The target is the ubiquitin-like-conjugating enzyme ATG10 from Synchytrium.

Target sequence: MVISFDVPQFLTRDEFKIQALGLVRRAEVLREPWTWTDIGKGGYLVKNVLIPDARKPSDEALDSHNLTDEEEDPAALNTRSLTSCSKWQFHVCYSPSWRSPVLYFIKDGPSYNPLHIMLDIEERLSGSDVGRFAKVSQQDHPHLNIPFFYLHPCGTSQHMGDVAPVGEQYLLTWLSCMSHLFPLVDLEYYVV

Starting minibinder sequence: MTPEERQRRLIRRLQRMRRKVIERRRAGIDSEEDFQFFLTIVNGKIAVAKYILGLLEAERRARQ

This is the structural model for those sequences.
């Protein structure tokens, strides 16, 4: 039996901000904390993730970062970071037209080659059972006005209704749904 | 392994994780607020995995 409450299938801007600020306060639980960027009349969430480059050896780079205190030499760490990892930026913005969160993202790399970044994204999506149903395109960030990639929000409202989210948990539910594509929410305590 | 089989395995893994979340609450390890936070996350992950499995099954039917 599905119990229908006053749970919206969509989110208002004020609800988005309230829930985003709550998420930031709980960022410790997620292990990869979200931050809030305030823009007067609104704002958006930001999460930066260091992801090993497709170039090997990514396992080796991770081990270097976690090995010993002696390897905390800033010069050594900077060299390994520059050659083996890229920063991915994930921004969760509110869309009034979709009345939902929308995911914008970009891989840290020179803006010199957006085609290279798009090819990397397409390779990652094609290697995923979920990714082939995703639509990613390039669009100007709604607040920064520079090109980002975004995940098309088609079907978000219908899928959220099927999950029957509690209104105050809409954003967390939405992030959890997106986590099958991108490393947005992690349950490190319960990873099996 | 087919994409459908991968999704079914993922769903089973997430369901085990949900049981662990419930067990931690019963054992008093997690507060009610933390329990609801974790439960919300795992339920969202299960729902999407089931949605994707449905799409994959529909594709398989269309090929037959």
């Amino acid at each position: 039996m599905v119990i229908s409450f006053d749970v919206p299938q969509f989110l208002t801007r004020d609800e988005f901000k309230i829930q985003a600020l709550g998420l930031v306060r709980r960022a410790e639980v997620l292990r990869e904390p979200w931050t809030w960027t305030d823009i007067g009349k609104g704002g958006y969430l930001v999460k930066n993730v260091l992801i090993p480059d497709a170039r090997k050896p990514s396992d080796e780079a991770l081990d270097s970062h976690n090995l010993t205190d002696e390897e905390e030499d800033p010069a050594a760490l900077n060299t390994r970071s520059l050659t083996s990892c890229s920063k991915w930026q994930f921004h969760v913005c509110y869309s009034p037209s979709w009345r939902s969160p929308v995911l914008y993202f970009i891989k840290d790399g020179p803006s010199y080659n957006p085609l290279h970044i798009m090819l990397d994204i397409e390779e990652r999506l094609s290697g995923s059972d979920v990714g082939r149903f995703a639509k990613v395109s390039q669009q100007d960030h709604p607040h920064l006005n520079i090109p980002f990639f975004y995940l098309h929000p088609c079907g978000t409202s219908q899928h959220m209704g099927d999950v029957a989210p509690v209104g105050e948990q809409y954003l967390l539910t939405w992030l959890s749904c997106m986590s099958h594509l991108f490393p947005l929410v992690d349950l490190e305590y319960y990873v099996v | 392994m087919t994409p459908e089989e991968r999704q079914r395995r993922l769903i089973r893994r997430l369901q085990r994780m949900r049981r662990k979340v419930i067990e931690r609450r019963r054992a008093g390890i997690d507060s009610e607020e933390d329990f609801q936070f974790f439960l919300t996350i795992v339920n969202g992950k299960i729902a999407v995995a089931k949605y994707i499995l449905g799409l994959l099954e529909a594709e398989r039917r269309a090929r037959q």

All structures and binding outcomes here are computed predictions, with no measurements behind them.

Problem: Round 1 changes the binder's M to Q at position 17 and F to L at position 38. M17, in the first helix, touches target L187 and V191; F38, in the second, touches target V29, L187 and Y190. Is this variant worth pursuing?

Solution: No, it is predicted to bind worse, so the starting design remains the running best. Q17 keeps only target V191, and L38 only Y190. Thinner hydrophobic packing may be responsible, though neither mutation is tested alone.

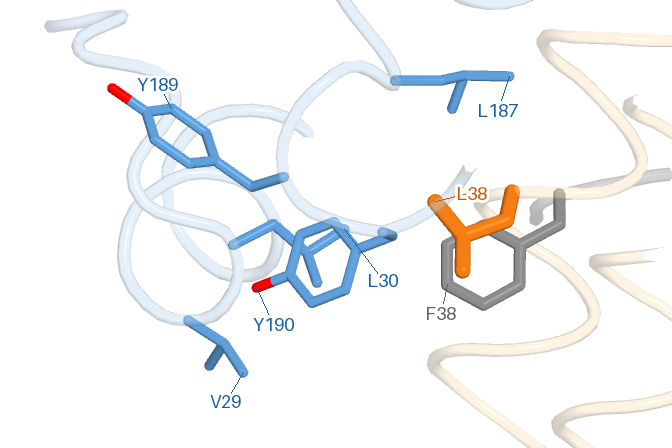
F to L at position 38, with the old side chain gray, the new one orange, and target V29, L187 and Y190 among the blue residues. These views use one predicted model apiece and draw its polar contacts as dashes; the description keeps to bonds found in a majority of the models.

Problem: Round 2 tries R to Q at position 6 and F to I at position 37. R6 forms a salt bridge with target D129, while F37 lies against target L23, R26, V29, L30 and L172. Which binds more tightly, this variant or the running best?

Solution: The running best, by a wide predicted margin. Q6 has no stable partner, and I37 misses target L23 and V29. Binder L55 and L56 also leave target F133. Losing both a charge pair and a broad ring probably contributes.

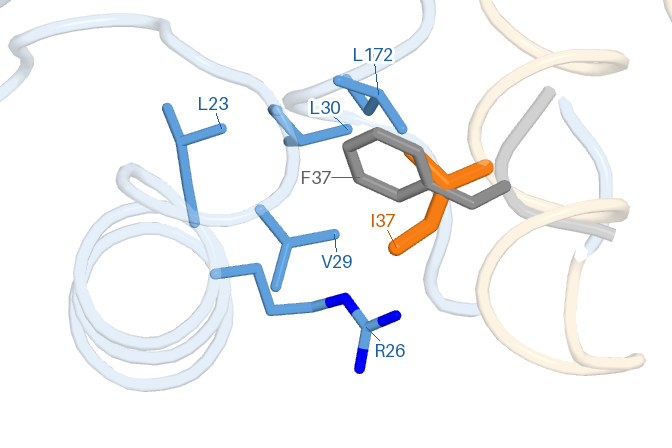
F to I at position 37, beside target L23, R26, L30 and L172.

Problem: Round 3 makes V to I at position 21 and G to A at position 44. V21 rests on target Y190; G44, midway along the second helix, grazes target S176 and C177. Good idea or bad idea?

Solution: Good idea: predicted affinity rises, and both mutations carry forward. I21 keeps target Y190, and A44 takes over target T173 from binder T40. The added carbons may improve the fit, and alanine generally stabilizes helices better than glycine.

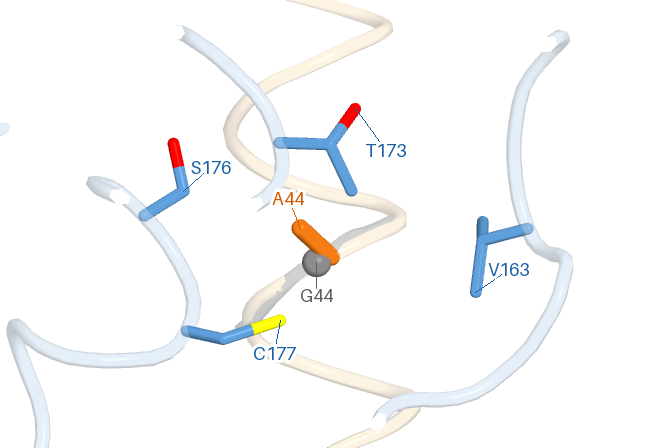
G to A at position 44, near target T173, S176 and C177.

Problem: Round 4 changes A to K at position 44, where the methyl group meets target T173. Does this improve binding, or is it a liability?

Solution: It is a severe predicted liability and is dropped. The variant cannot be placed reliably on the target, so its contacts are unknown. A long, charged side chain probably does not fit this close approach.

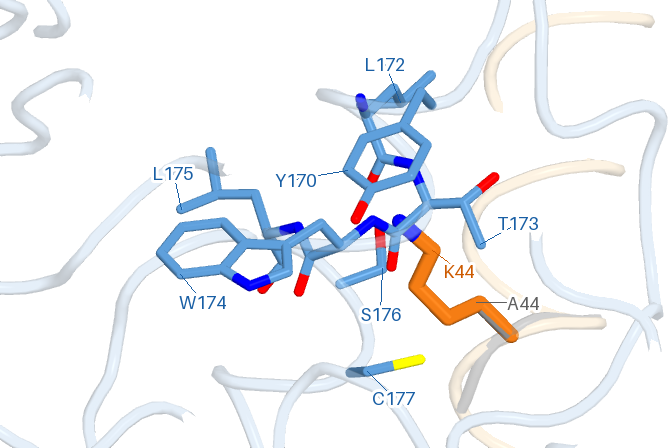
A to K at position 44, overlaid on the earlier design's pose, near target T173, S176 and C177.

Problem: Round 5 tries K to Q at position 20 and K to Y at position 50. K20 touches target V192, while K50 has no regular partner. Does the variant outperform the running best?

Solution: No, they are predicted to perform alike, and neither mutation stays. Q20 only brushes target V191, and Y50 remains unengaged, suggesting that these positions contribute little.

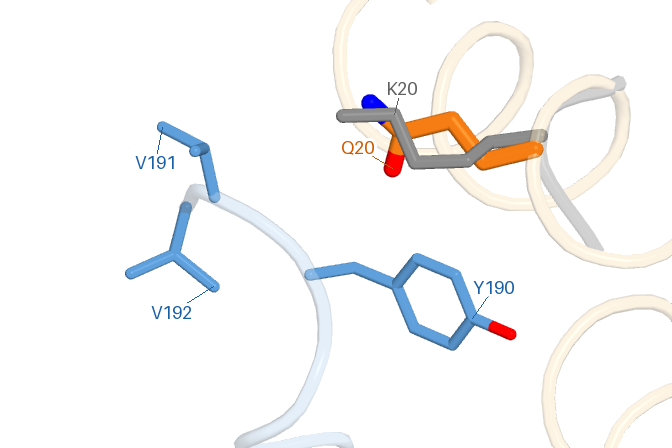
K to Q at position 20, beside target Y190, V191 and V192.

Problem: Round 6 makes D to N at position 34 and I to F at position 41. D34 pairs with target R26; I41 nestles among target L172, V185 and L187. Good or bad for binding?

Solution: Bad, by prediction, so both are discarded. N34 loses the salt bridge. F41 keeps its neighbors and adds target S176, but binder V42 loses target L187, and binder K45 loses its hydrogen bond to target V185. The missing charge, crowding by the ring, or both may be responsible.

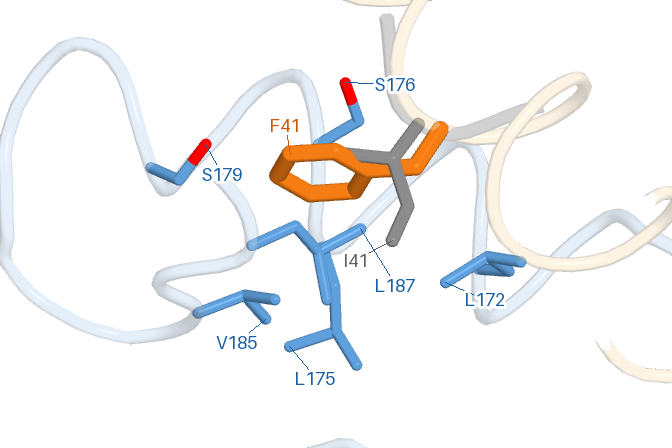
I to F at position 41, among target L172, S176, V185 and L187.

Problem: Round 7 changes R to L at position 6 and R to P at position 24. These first-helix arginines contact target D129 and Y190, respectively. Is this variant worth pursuing?

Solution: No, its computed binding is far worse, and both arginines stay. L6 scarcely reaches target D129, and P24 makes no lasting contact. Leucine cannot replace the salt bridge, and proline may also distort the helix.

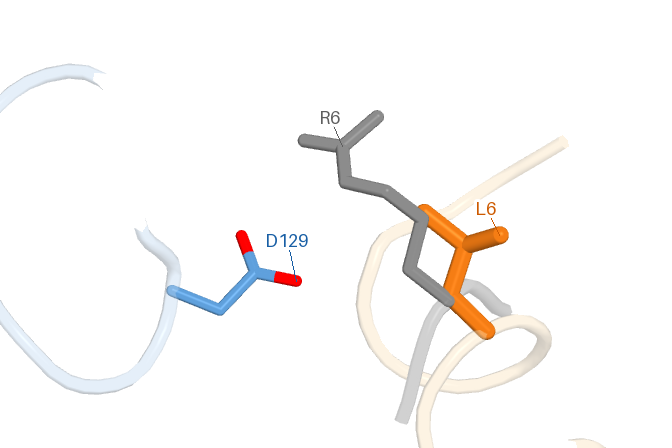
R to L at position 6, opposite target D129.

Problem: Round 8 tries M to I at position 17 and F to Y at position 37. M17 touches target L187 and V191; F37 covers target L23, R26, L30 and L172. Which binds more tightly, the variant or the running best?

Solution: The variant is predicted to, and becomes the running best. I17 meets target L187 and Y190, while Y37 retains target R26, L30 and L172. Isoleucine may suit the hydrophobic patch while tyrosine preserves ring packing, but their contributions cannot be separated.

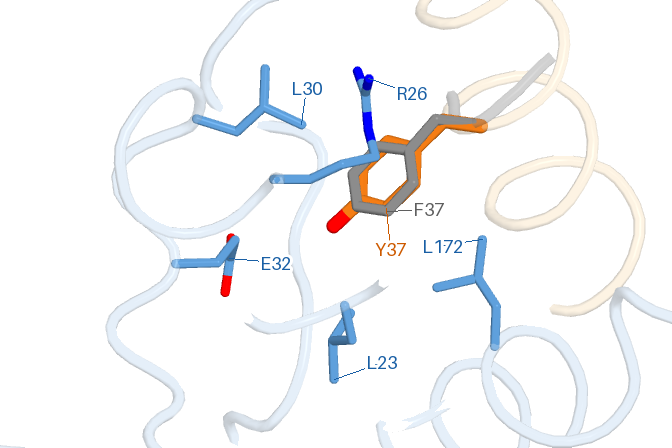
F to Y at position 37, against target R26, L30 and L172.

Problem: Round 9 changes V to Y at position 48, where the second helix meets target C177 and H180. Good idea or bad idea?

Solution: Good idea: modelled affinity rises, and Y48 is kept. It holds both contacts and adds target H159, while binder K45 gains packing against target S176 and H180. The longer side chain probably fills space that valine leaves open.

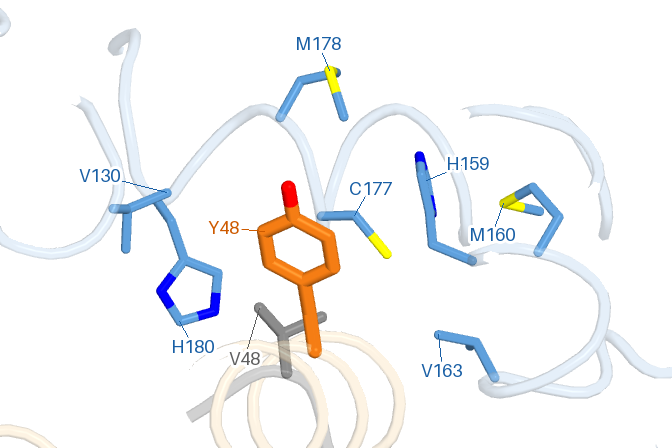
V to Y at position 48, among target H159, C177 and H180.

Problem: Round 10 makes I to V at position 41, which now touches target L172, S176, V185 and L187. Is this an improvement or a liability?

Solution: Neither; it is predicted to be neutral, so I41 stays. V41 loses target S176 but retains the hydrophobic partners, which probably matter more.

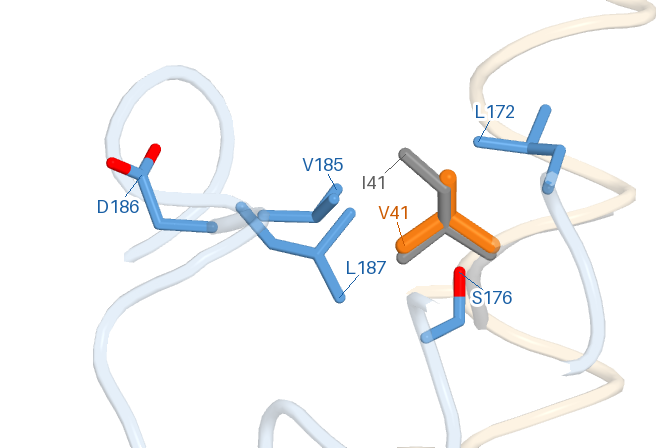
I to V at position 41, near target L172, V185 and L187.

Problem: Round 11 tries Y to F at position 37 and F to L at position 38. Y37 contacts target R26, L30 and L172; F38 contacts target L30 and Y190. Does the variant outperform the running best?

Solution: No, predicted binding is similar, and the running best stands. Both positions keep their partners, and F37 adds target L23. This hints that position 17 mattered in rounds 1 and 8, without isolating it.

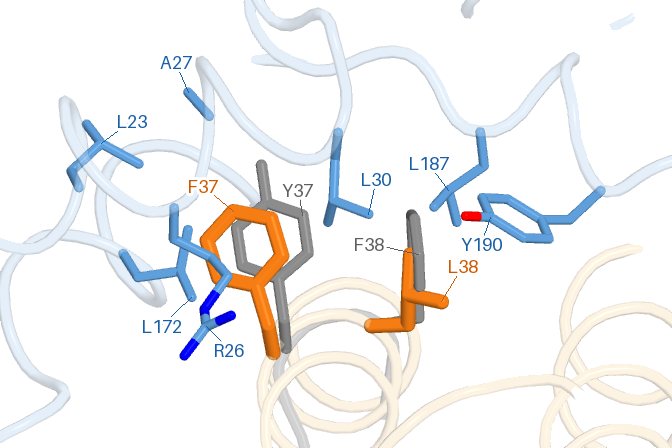
Y to F at position 37 and F to L at position 38, near target R26, L30, L172 and Y190.

Problem: Round 12 makes T to V at position 40 and K to R at position 50. T40 lies against target Q169 and L172; K50 has no consistent contact. Good or bad for binding?

Solution: Neither, by prediction, and neither is retained. V40 keeps the same partners, probably because it resembles threonine in shape, and R50 finds none.

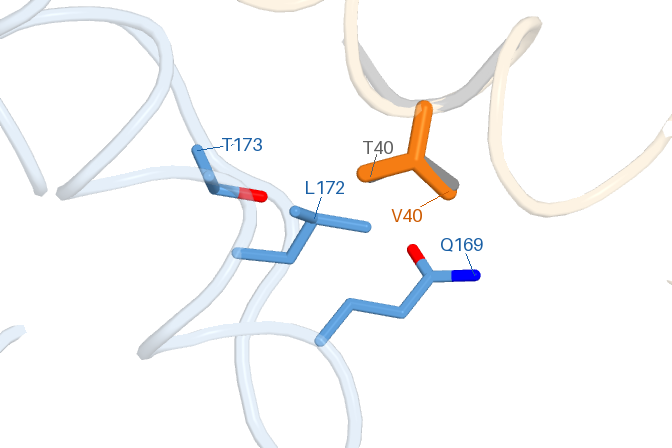
T to V at position 40, beside target Q169, L172 and T173.

Problem: Round 13 changes Y to F at position 48 and E to I at position 59. Y48 touches target H159, C177 and H180; E59 pairs with target R132 and leans on F133. Is this variant worth pursuing?

Solution: Not for binding, which is predicted to hold steady, so it is set aside. F48 keeps its neighbors and adds target V130, while I59 retains only target F133. The hydroxyl and salt bridge seem dispensable, although opposing effects could cancel.

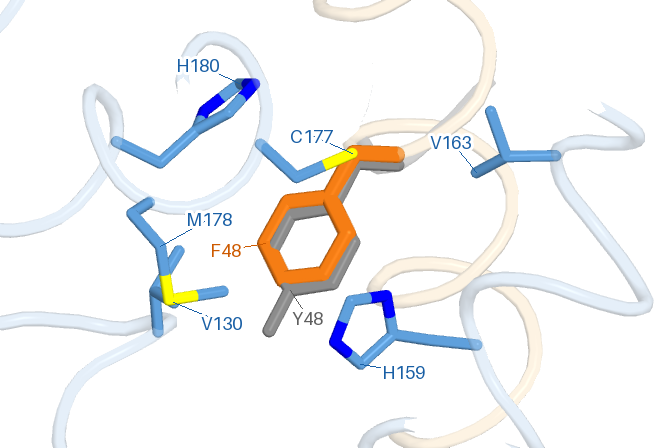
Y to F at position 48, among target V130, H159, C177 and H180.

Problem: Round 14 tries R to W at position 13, where the first helix just skims target V191. Which binds more tightly, the variant or the running best?

Solution: Neither; the predictions look equivalent, and R13 stays. W13 settles against target V191, but this contact may be too peripheral to matter.

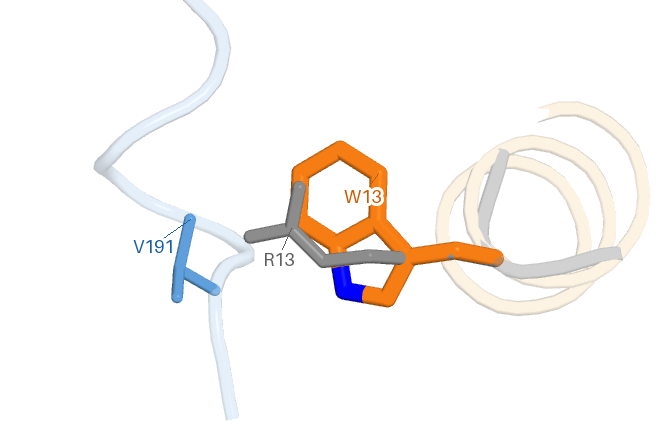
R to W at position 13, beside target V191.

Problem: Round 15 makes Y to L at position 48 and Y to K at position 51. Y48 meets target H159, C177 and H180; Y51 rests on target H159 and D162. Good idea or bad idea?

Solution: Neither, really. Predicted binding holds steady, and both tyrosines remain. L48 reaches the same partners, and K51 hydrogen-bonds to target H159. Reach may count for more than aromaticity at position 48.

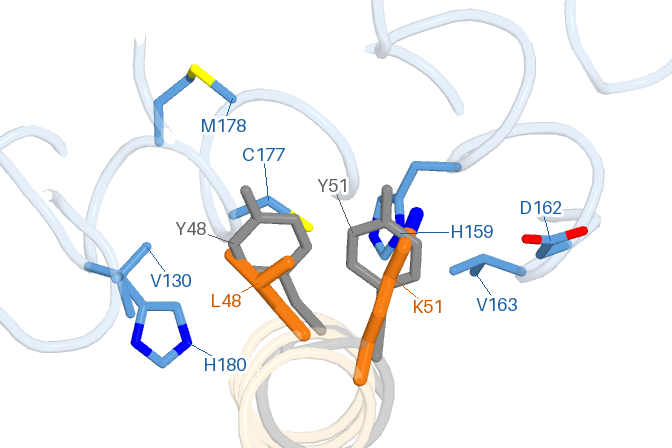
Y to L at position 48 and Y to K at position 51, near target H159, D162, C177 and H180.

Problem: Round 16 changes I to E at position 29, a binder loop residue with no stable target contact. Does this improve binding, or is it a liability?

Solution: Neither; the computed effect is neutral, and I29 stays. E29 also lacks a partner, which likely explains why the charge is tolerated.

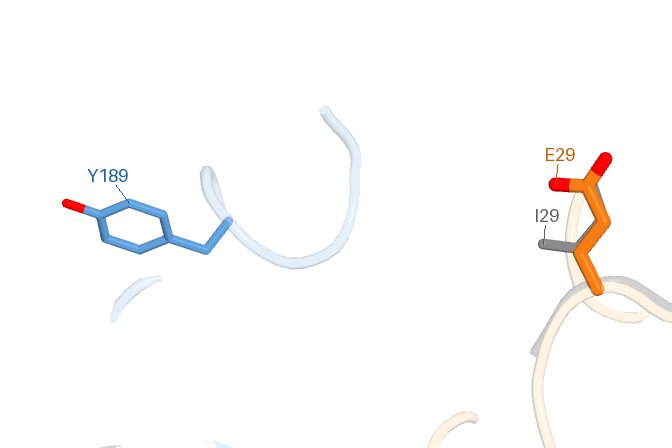
I to E at position 29, with target Y189.

The overall best design carries I21 and A44 from round 3, I17 and Y37 from round 8, and Y48 from round 9. It is predicted to bind far better than the start, with a confidently modelled interface.

Final sequence: MTPEERQRRLIRRLQRIRRKIIERRRAGIDSEEDFQYFLTIVNAKIAYAKYILGLLEAERRARQ

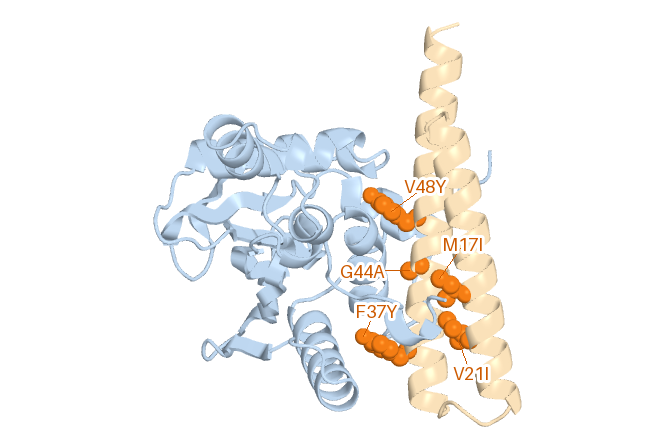
The final complex, with the target pale blue, the binder pale orange and the mutated side chains as orange spheres.

The predictions favor a largely hydrophobic face along the binder's second helix. It has an aromatic ring at position 37 against target R26, L30 and L172, isoleucine or valine at 41 against target V185 and L187, and a small alanine at 44 beside target T173. Position 48 favors more reach than valine offers toward target H159, C177 and H180: tyrosine helps, and phenylalanine and leucine appear acceptable. Nonpolar side chains at binder positions 17, 21 and 38 gather around target Y190.

They also favor keeping binder R6 paired with target D129 and binder D34 with target R26, although neither is tested alone. Lysine at position 44 is the clearest thing to avoid. Glutamine at 17, proline at 24, isoleucine at 37 and phenylalanine at 41 are suspect from paired mutations, while the changes tried at 13, 20, 29, 40 and 50 bring no predicted gain.